Biochemist: Sm protein F, a eukaryotic Sm protein, presents an exposed strand edge beside a patch of nonpolar side chains. A binder has to offer hydrogen bonds to one and shield the other from water. We have an 89-residue minibinder.

Target: MSFVPLNPRPMLQSLINEDVLVRLKWGQTEYKGRLVSVDSYMNLQLSGTEEFIDGKSTGSLGEVLIRCNNVLWVSAYKNVEMKDVHMEES

Starting binder: SPGEKEYYLVKEVKVKKEEYGKVDSILRELMKLVGIKEKKIEKLVKEIKKLIKKRNFAVIPLSDTAILVFQKDKKMNLYLMLLQEIPHQ

Predicted complex (target, then binder):
């Protein structure tokens, strides 16, 4: 059986053109925005981005590039249903 | 390929809904496997436990070389997937 590397980038690429929530490692900062791109280092480009600090909106930022080393976690904003995430194929 | 990181699955843990009480210890074990410093483990575990309660999927860069991914299936089984970068020669 051949070894096949896993890559988390395809998991994030499935969220392109969807709203995501991104939490940063510091500043108690979260971004909500439309995921535009994910590069091979998992840097994230968001559009229509709103910034939240300690859960409170602090403004709209438009287009934002978030370097992966600042990211604590990324999740789908709509919290997509588990059947889509678990890859039910009929 | 140049410029693209590759990862291998270090460990995958399935946690049944009735076993969520074990998530704290499982997260700590996973983080120790990939060398996360003890000071960071406490903060990360607290944040990730909160995240698991609220989200069905997330990608969590634990360090420059390690990533934790979790997802829940239709029965609320939690799959924790620990990935680590394959060293570049």
């Amino acid at each position: 059986m051949s070894f096949v590397p896993l890559n988390p980038r395809p998991m994030l690429q499935s969220l392109i053109n969807e709203d995501v929530l991104v939490r940063l490692k510091w500043g108690q900062t979260e971004y909500k925005g439309r995921l535009v791109s994910v590069d091979s280092y998992m840097n994230l480009q968001l559009s229509g981005t709103e910034e939240f600090i300690d859960g409170k909106s602090t403004g709209s930022l438009g287009e934002v590039l978030i370097r992966c080393n600042n990211v604590l976690w990324v999740s789908a904003y709509k919290n997509v249903e588990m059947k889509d995430v678990h890859m039910e194929e009929s | 390929s140049p410029g693209e990181k590759e990862y291998y699955l270090v460990k995958e843990v399935k946690v049944k809904k009735e076993e969520y009480g074990k998530v704290d210890s499982i997260l700590r074990e996973l983080m120790k496997l990939v060398g996360i410093k003890e000071k960071k483990i406490e903060k990360l575990v607290k944040e990730i436990k909160k995240l698991i309660k609220k989200r069905n999927f997330a990608v969590i860069p634990l360090s420059d070389t390690a990533i934790l991914v979790f997802q829940k299936d239709k029965k609320m089984n939690l799959y924790l997937m620990l990935l680590q970068e394959i060293p570049h020669q």

Structural biologist: The structures are computed and binding is judged by a model's score for the interface, so nothing here is measured.

Biochemist: What does proline 61 to phenylalanine do in the binder's second strand?

Structural biologist: It ranks far better and becomes the baseline. Proline touches target Cys68 and Val71 but has no backbone NH to donate. Phe61 forms a backbone hydrogen bond with target Leu72 and rests against Met42 and Val71. It probably improves both strand pairing and nonpolar burial.

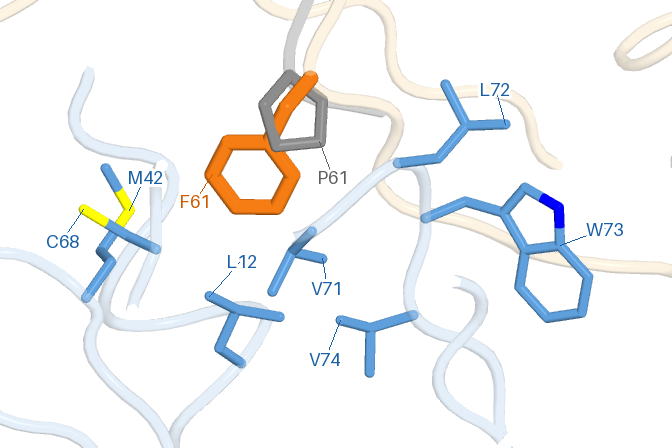
Binder proline 61 to phenylalanine, with the old side chain gray, the new one orange, and target residues including Met42, Val71 and Leu72 blue. The close-ups each come from a single predicted structure, whose polar contacts are dashed; the discussion ignores those that don't recur across predictions.

Biochemist: And glutamate 4 to leucine with isoleucine 60 to valine?

Structural biologist: The variant ranks about the same, so the baseline stays. Binder loop residue 4 trades a salt bridge with target Arg9 for contact with Ser40. In the binder's second strand, the smaller valine still reaches target Trp73.

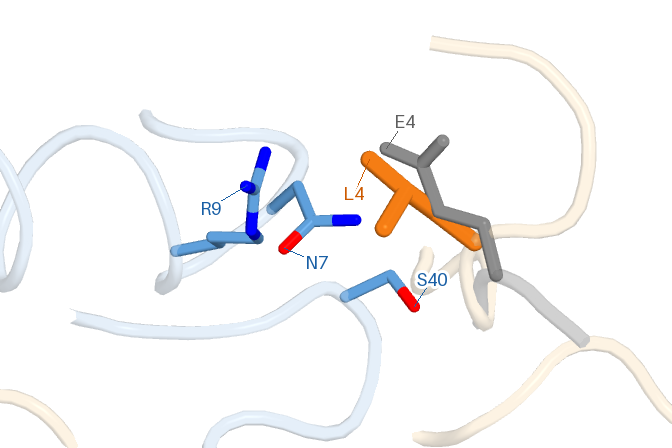
Binder glutamate 4 to leucine, with target Asn7, Arg9 and Ser40.

Biochemist: What about tyrosine 7 to leucine with lysine 72 to asparagine?

Structural biologist: That pair is inferior by the score. In the binder's first strand, Leu7 meets target Pro8 and Met42 as tyrosine does, while binder residue 72 has no stable partner either way. The binder shifts and loses salt bridges to target Arg9 and Arg23, which may explain the decline.

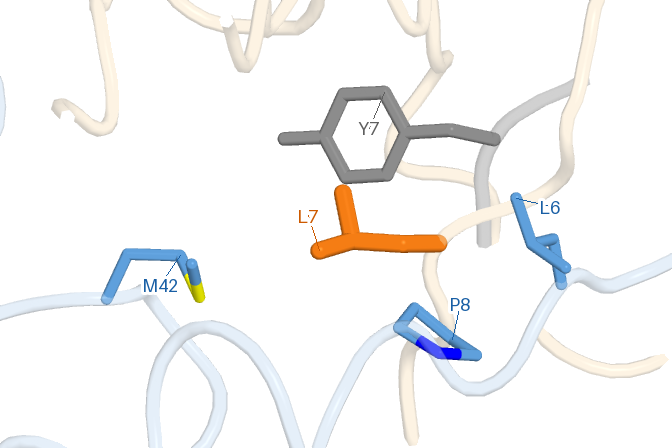
Binder tyrosine 7 to leucine, with target Leu6, Pro8 and Met42.

Biochemist: How does leucine 51 to phenylalanine with leucine 83 to glycine fare?

Structural biologist: It scores below the baseline. Phe51, in the binder's second helix, keeps target Trp73 and adds Ser75. Glycine, however, removes a fourth-strand side chain that covers target Leu6 and Pro8, and the binder moves. The lost cover is a plausible cause, though the edits aren't separated.

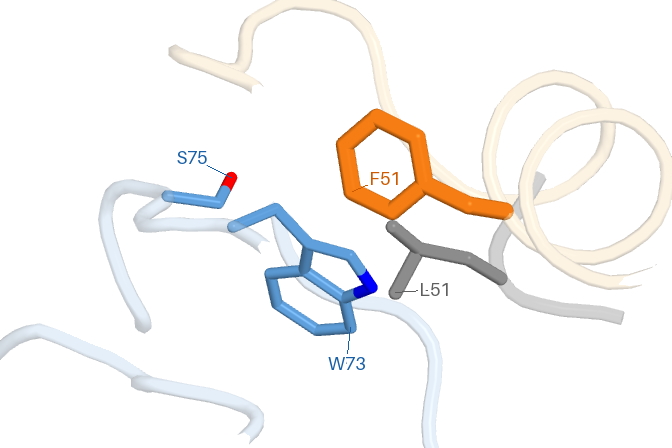
Binder leucine 51 to phenylalanine, with target Trp73 and Ser75.

Biochemist: And leucine 51 to lysine with valine 59 to isoleucine?

Structural biologist: This is expected to be a much weaker binder. Its Lys51 still lies against target Trp73 and hydrogen-bonds to Ser75, while its Ile59 touches target Met11 as well as Leu12. But binder Phe57 loses its backbone hydrogen bond to target Ser75. The added charge or bulk may disturb the second strand's fit.

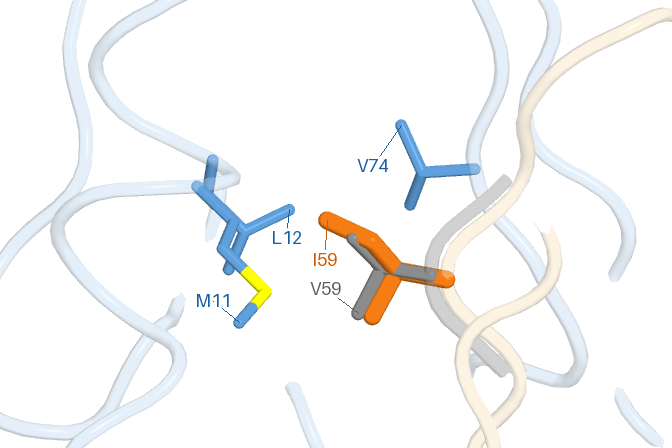
Binder valine 59 to isoleucine, with target Met11, Leu12 and Val74.

Biochemist: What of tyrosine 7 to phenylalanine with lysine 74 to arginine?

Structural biologist: The pair is predicted to improve binding, and both edits join the baseline. Without the hydroxyl, binder residue 7 leaves target Met42, stays on Pro8, and makes backbone hydrogen bonds with Leu6 and Asn7. That suggests better seating along the target's N-terminal loop. Arg74, in a binder loop, makes no lasting contact.

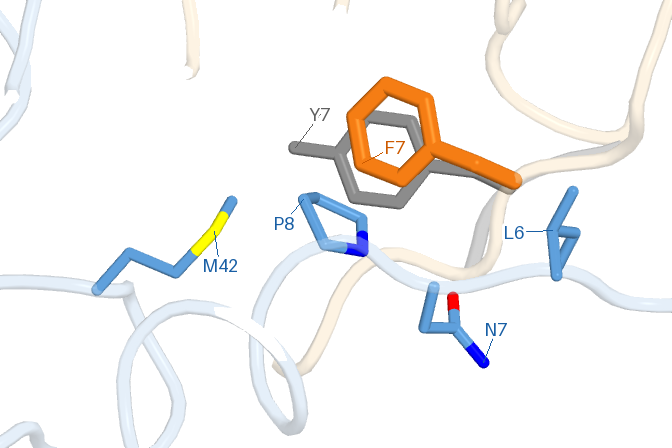
Binder tyrosine 7 to phenylalanine, with target Leu6, Asn7, Pro8 and Met42.

Biochemist: Then phenylalanine 7 to methionine with glutamate 12 to valine?

Structural biologist: It ranks far worse. Methionine keeps target Leu6 and Pro8 but loses the bond to Asn7, and the salt bridge from binder Glu4 to target Arg9 goes too. A flexible chain may cover proline less well than a flat ring does. Binder residue 12 stays off the interface, although an indirect effect is possible.

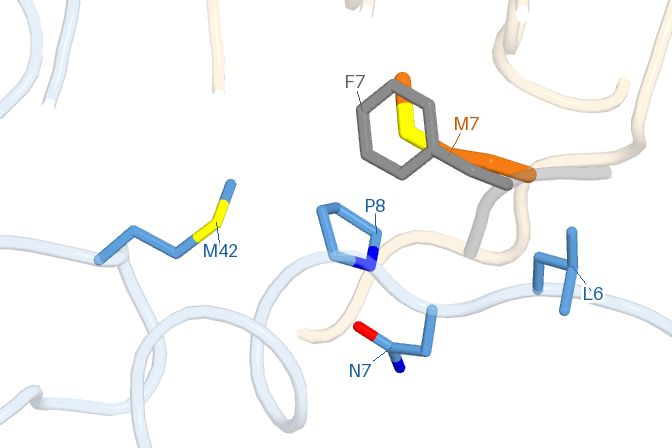
Binder phenylalanine 7 to methionine, with target Leu6, Asn7 and Pro8.

Biochemist: How about tyrosine 8 to leucine with phenylalanine 61 to isoleucine?

Structural biologist: That scores far below the baseline. Binder Ile61 retains the backbone bond to target Leu72 but no longer reaches Met42, and binder Leu8 gives up target Phe3. The binder also shifts, losing its backbone pairing with target Leu6. Either missing ring could be responsible.

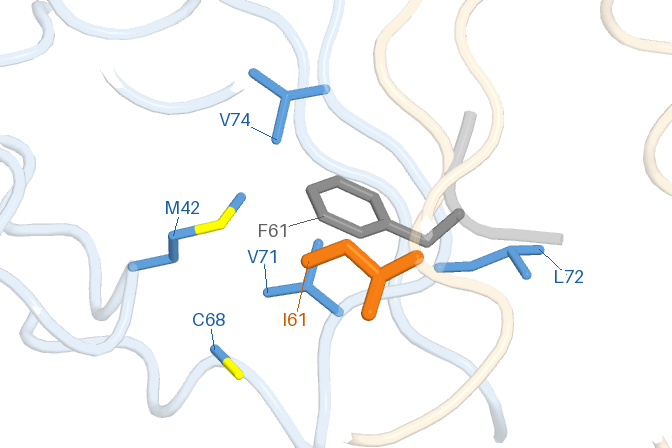
Binder phenylalanine 61 to isoleucine, with target Met42, Val71 and Leu72.

Biochemist: And glutamate 6 to lysine with tyrosine 8 to phenylalanine?

Structural biologist: Together they are predicted to impair binding. Reversing the charge at binder loop residue 6 removes only a glancing contact with target Asn7. Binder Phe8 loses target Phe3 despite remaining aromatic, so the hydroxyl may help position the ring, though the charge could matter too.

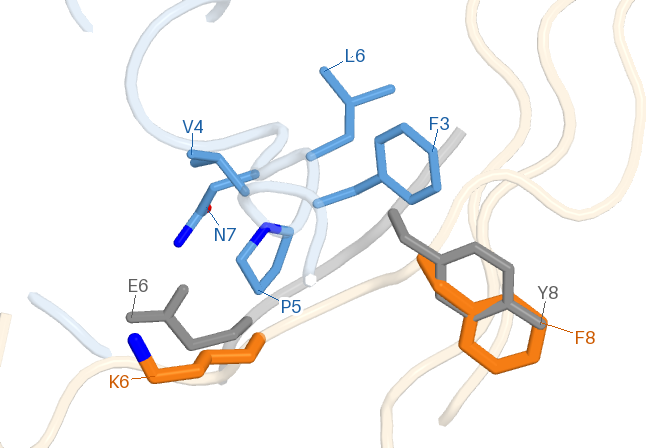
Binder tyrosine 8 to phenylalanine and glutamate 6 to lysine, with target Phe3, Leu6 and Asn7.

Biochemist: What does arginine 74 to lysine do alone?

Structural biologist: The reversion ranks worse, which favors arginine in its own right. The binder settles differently, but neither side chain holds a target contact, so direct contacts don't explain the preference.

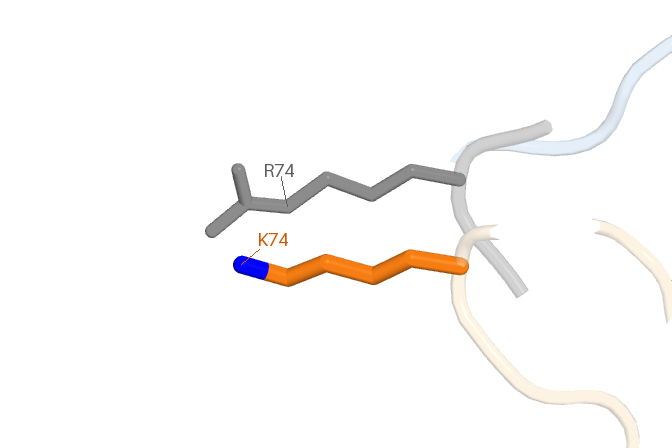
Binder arginine 74 to lysine, with no target residue close enough to draw.

Biochemist: What about phenylalanine 7 to methionine with tyrosine 8 to leucine?

Structural biologist: By the score it is far inferior. Binder Met7 again lacks the hydrogen bond to target Asn7, and binder Leu8 loses target Phe3. Both replacements are nonpolar, which suggests that this stretch of the target rewards shape as well as hydrophobicity.

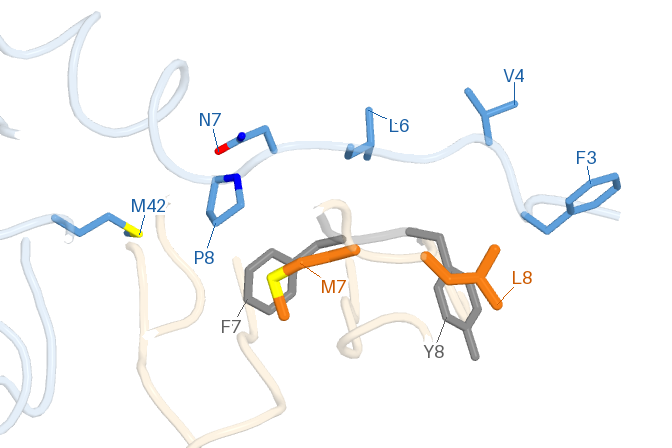
Binder phenylalanine 7 to methionine and tyrosine 8 to leucine, with target Phe3, Leu6, Asn7 and Pro8.

Biochemist: And phenylalanine 7 to serine with leucine 51 to valine?

Structural biologist: Much weaker binding is expected. The small, polar serine hydrogen-bonds to the backbone of target Leu6 but loses the contacts with Asn7 and Pro8. Binder Val51 still touches target Trp73, so the missing ring seems the likelier cause.

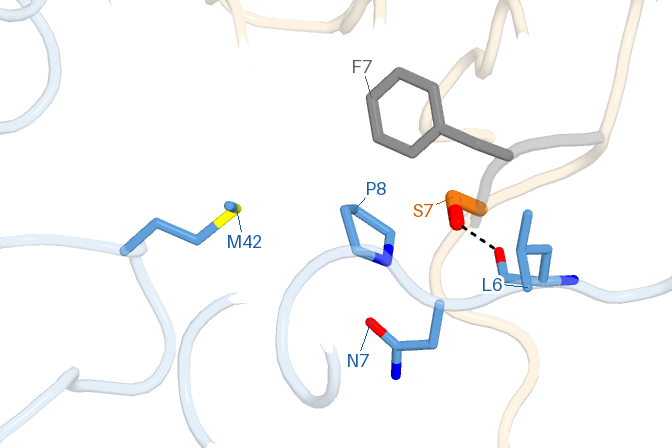
Binder phenylalanine 7 to serine, with target Leu6, Asn7 and Pro8.

Biochemist: How does isoleucine 67 to tyrosine with proline 87 to valine compare?

Structural biologist: It scores below the baseline. Tyr67, in the binder's third strand, reaches target Met42 in addition to Pro8, and the binder repositions. Residue 87, in the binder's tail, has no persistent contact before or after. These contacts offer no clear reason for the drop.

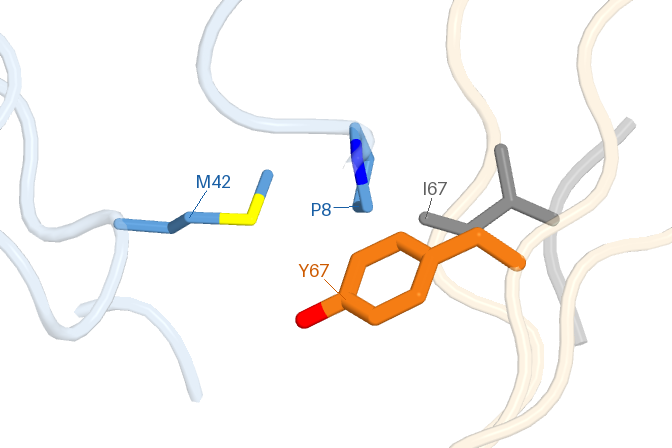
Binder isoleucine 67 to tyrosine, with target Pro8 and Met42.

Biochemist: And proline 2 to asparagine?

Structural biologist: That edit ranks worse. Proline has no regular partner, and asparagine only grazes target Ser40. Proline's rigidity might help organize the binder's N-terminal loop, but the contacts don't settle it.

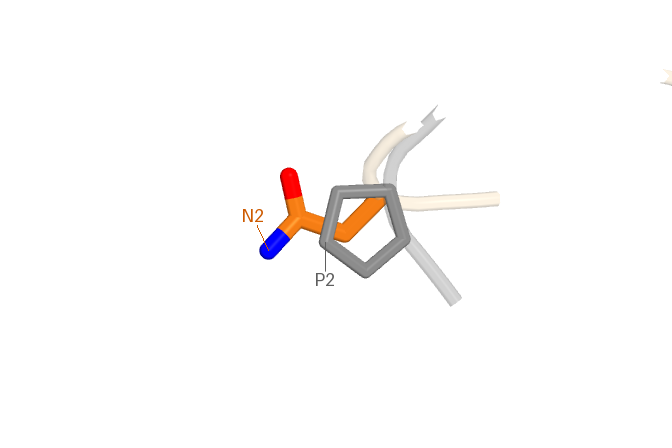
Binder proline 2 to asparagine, with no target residue near enough to show.

Biochemist: What does phenylalanine 7 to tyrosine do by itself?

Structural biologist: It is predicted to impair binding. Tyrosine keeps target Leu6 and Pro8, but the backbone bond to Asn7 disappears. Since the hydroxyl is the only chemical difference, this site appears to prefer a wholly nonpolar ring.

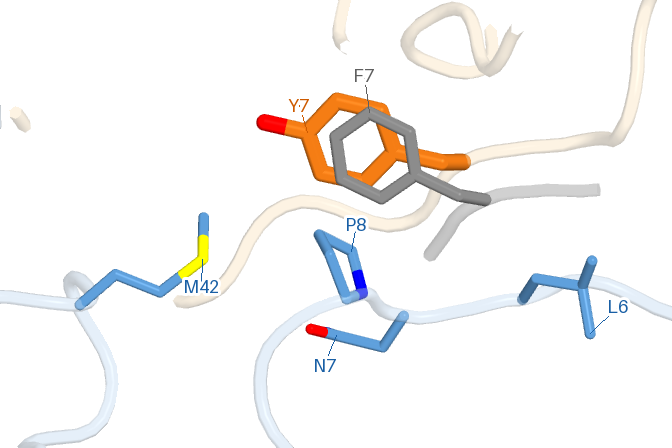
Binder phenylalanine 7 to tyrosine, with target Leu6, Asn7 and Pro8.

Biochemist: What about glutamate 47 to valine with alanine 58 to methionine?

Structural biologist: The variant ranks far worse. In the binder's second helix, Val47 forfeits the salt bridge to target Arg23 and only brushes Leu72. Binder Met58 adds target Trp73 to alanine's contact with Ser75, and the binder shifts. The longer side chain may crowd the paired strands, or valine may be a poor substitute for a long polar residue.

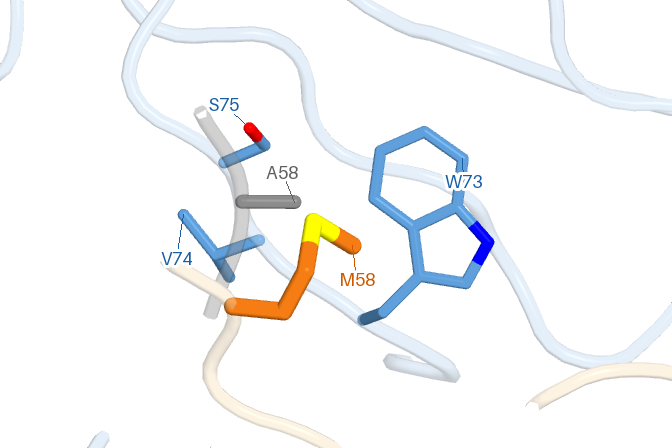
Binder alanine 58 to methionine, with target Trp73, Val74 and Ser75.

Biochemist: And glutamate 47 to glutamine with isoleucine 67 to tyrosine?

Structural biologist: This variant is superior by the score and becomes the baseline. Neutral binder Gln47 gives up the salt bridge to target Arg23 and lies against Leu72, while binder Tyr67 spans target Pro8 and Met42. The binder resettles, gaining hydrogen bonds from its Lys54 and Arg55 to target Asn79 and Tyr77, respectively. The same tyrosine edit ranks worse alongside proline 87 to valine, so the accompanying edit matters, and neither edit here earns sole credit.

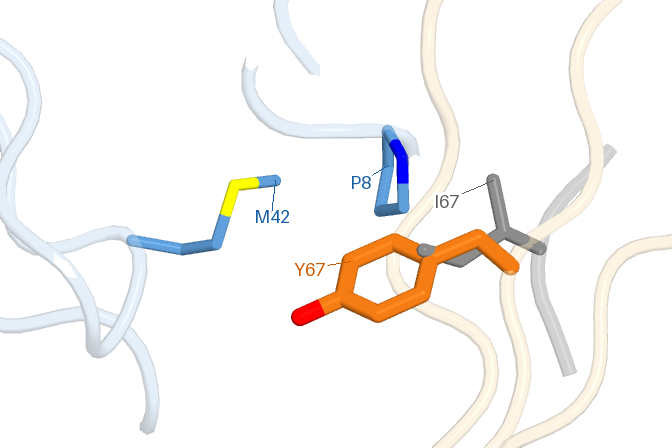
Binder isoleucine 67 to tyrosine, beside target Pro8 and Met42.

Biochemist: Which design is best overall?

Structural biologist: That one, which ranks far better than the start. It carries proline 61 to phenylalanine, tyrosine 7 to phenylalanine, lysine 74 to arginine, glutamate 47 to glutamine and isoleucine 67 to tyrosine. Its interface is predicted with confidence.

Final binder: SPGEKEFYLVKEVKVKKEEYGKVDSILRELMKLVGIKEKKIEKLVKQIKKLIKKRNFAVIFLSDTAYLVFQKDRKMNLYLMLLQEIPHQ

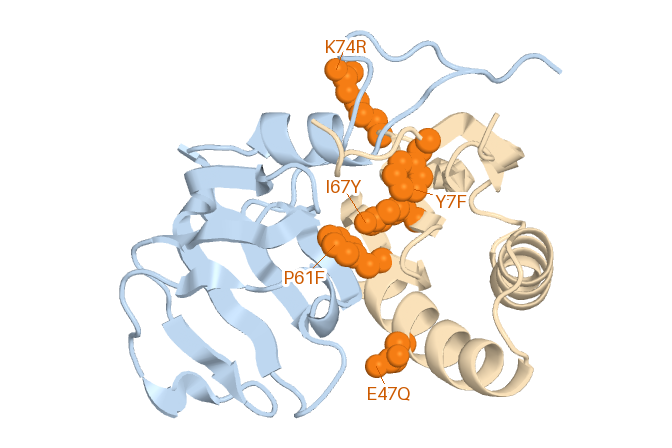
The whole final complex, with the target pale blue, the binder pale orange, and side chains that differ from the start as orange spheres.

Biochemist: So what does this target want from a binder?

Structural biologist: The predictions favor backbone pairing in two places, each backed by nonpolar side chains. Binder Val59 and Phe61 pair with target Val74 and Leu72, and the phenylalanine ring sits among target Leu12, Met42, Cys68 and Val71. Binder Phe7 and Leu9 pair with target Leu6 and Val4. There, phenylalanine is favored over target Pro8, and binder Tyr8 against target Phe3.

Around these, the favored binder places Leu51 and Ile60 on target Trp73, and its Leu83 on target Leu6 and Pro8, while its residues 54 to 57 hydrogen-bond to the target stretch from Ser75 to Asn79. Binder Gln47 and Tyr67 are supported as a pair, and its Arg74 and Pro2 are preferred for unclear reasons.

The predictions argue against proline at binder position 61, where a backbone NH is useful, and against a hydroxyl on the ring at 7. With less certainty, because those edits come in pairs, they also disfavor losing the rings at binder positions 7, 8 and 61, replacing leucine at 51 or 83, and adding bulk at 58 or 59.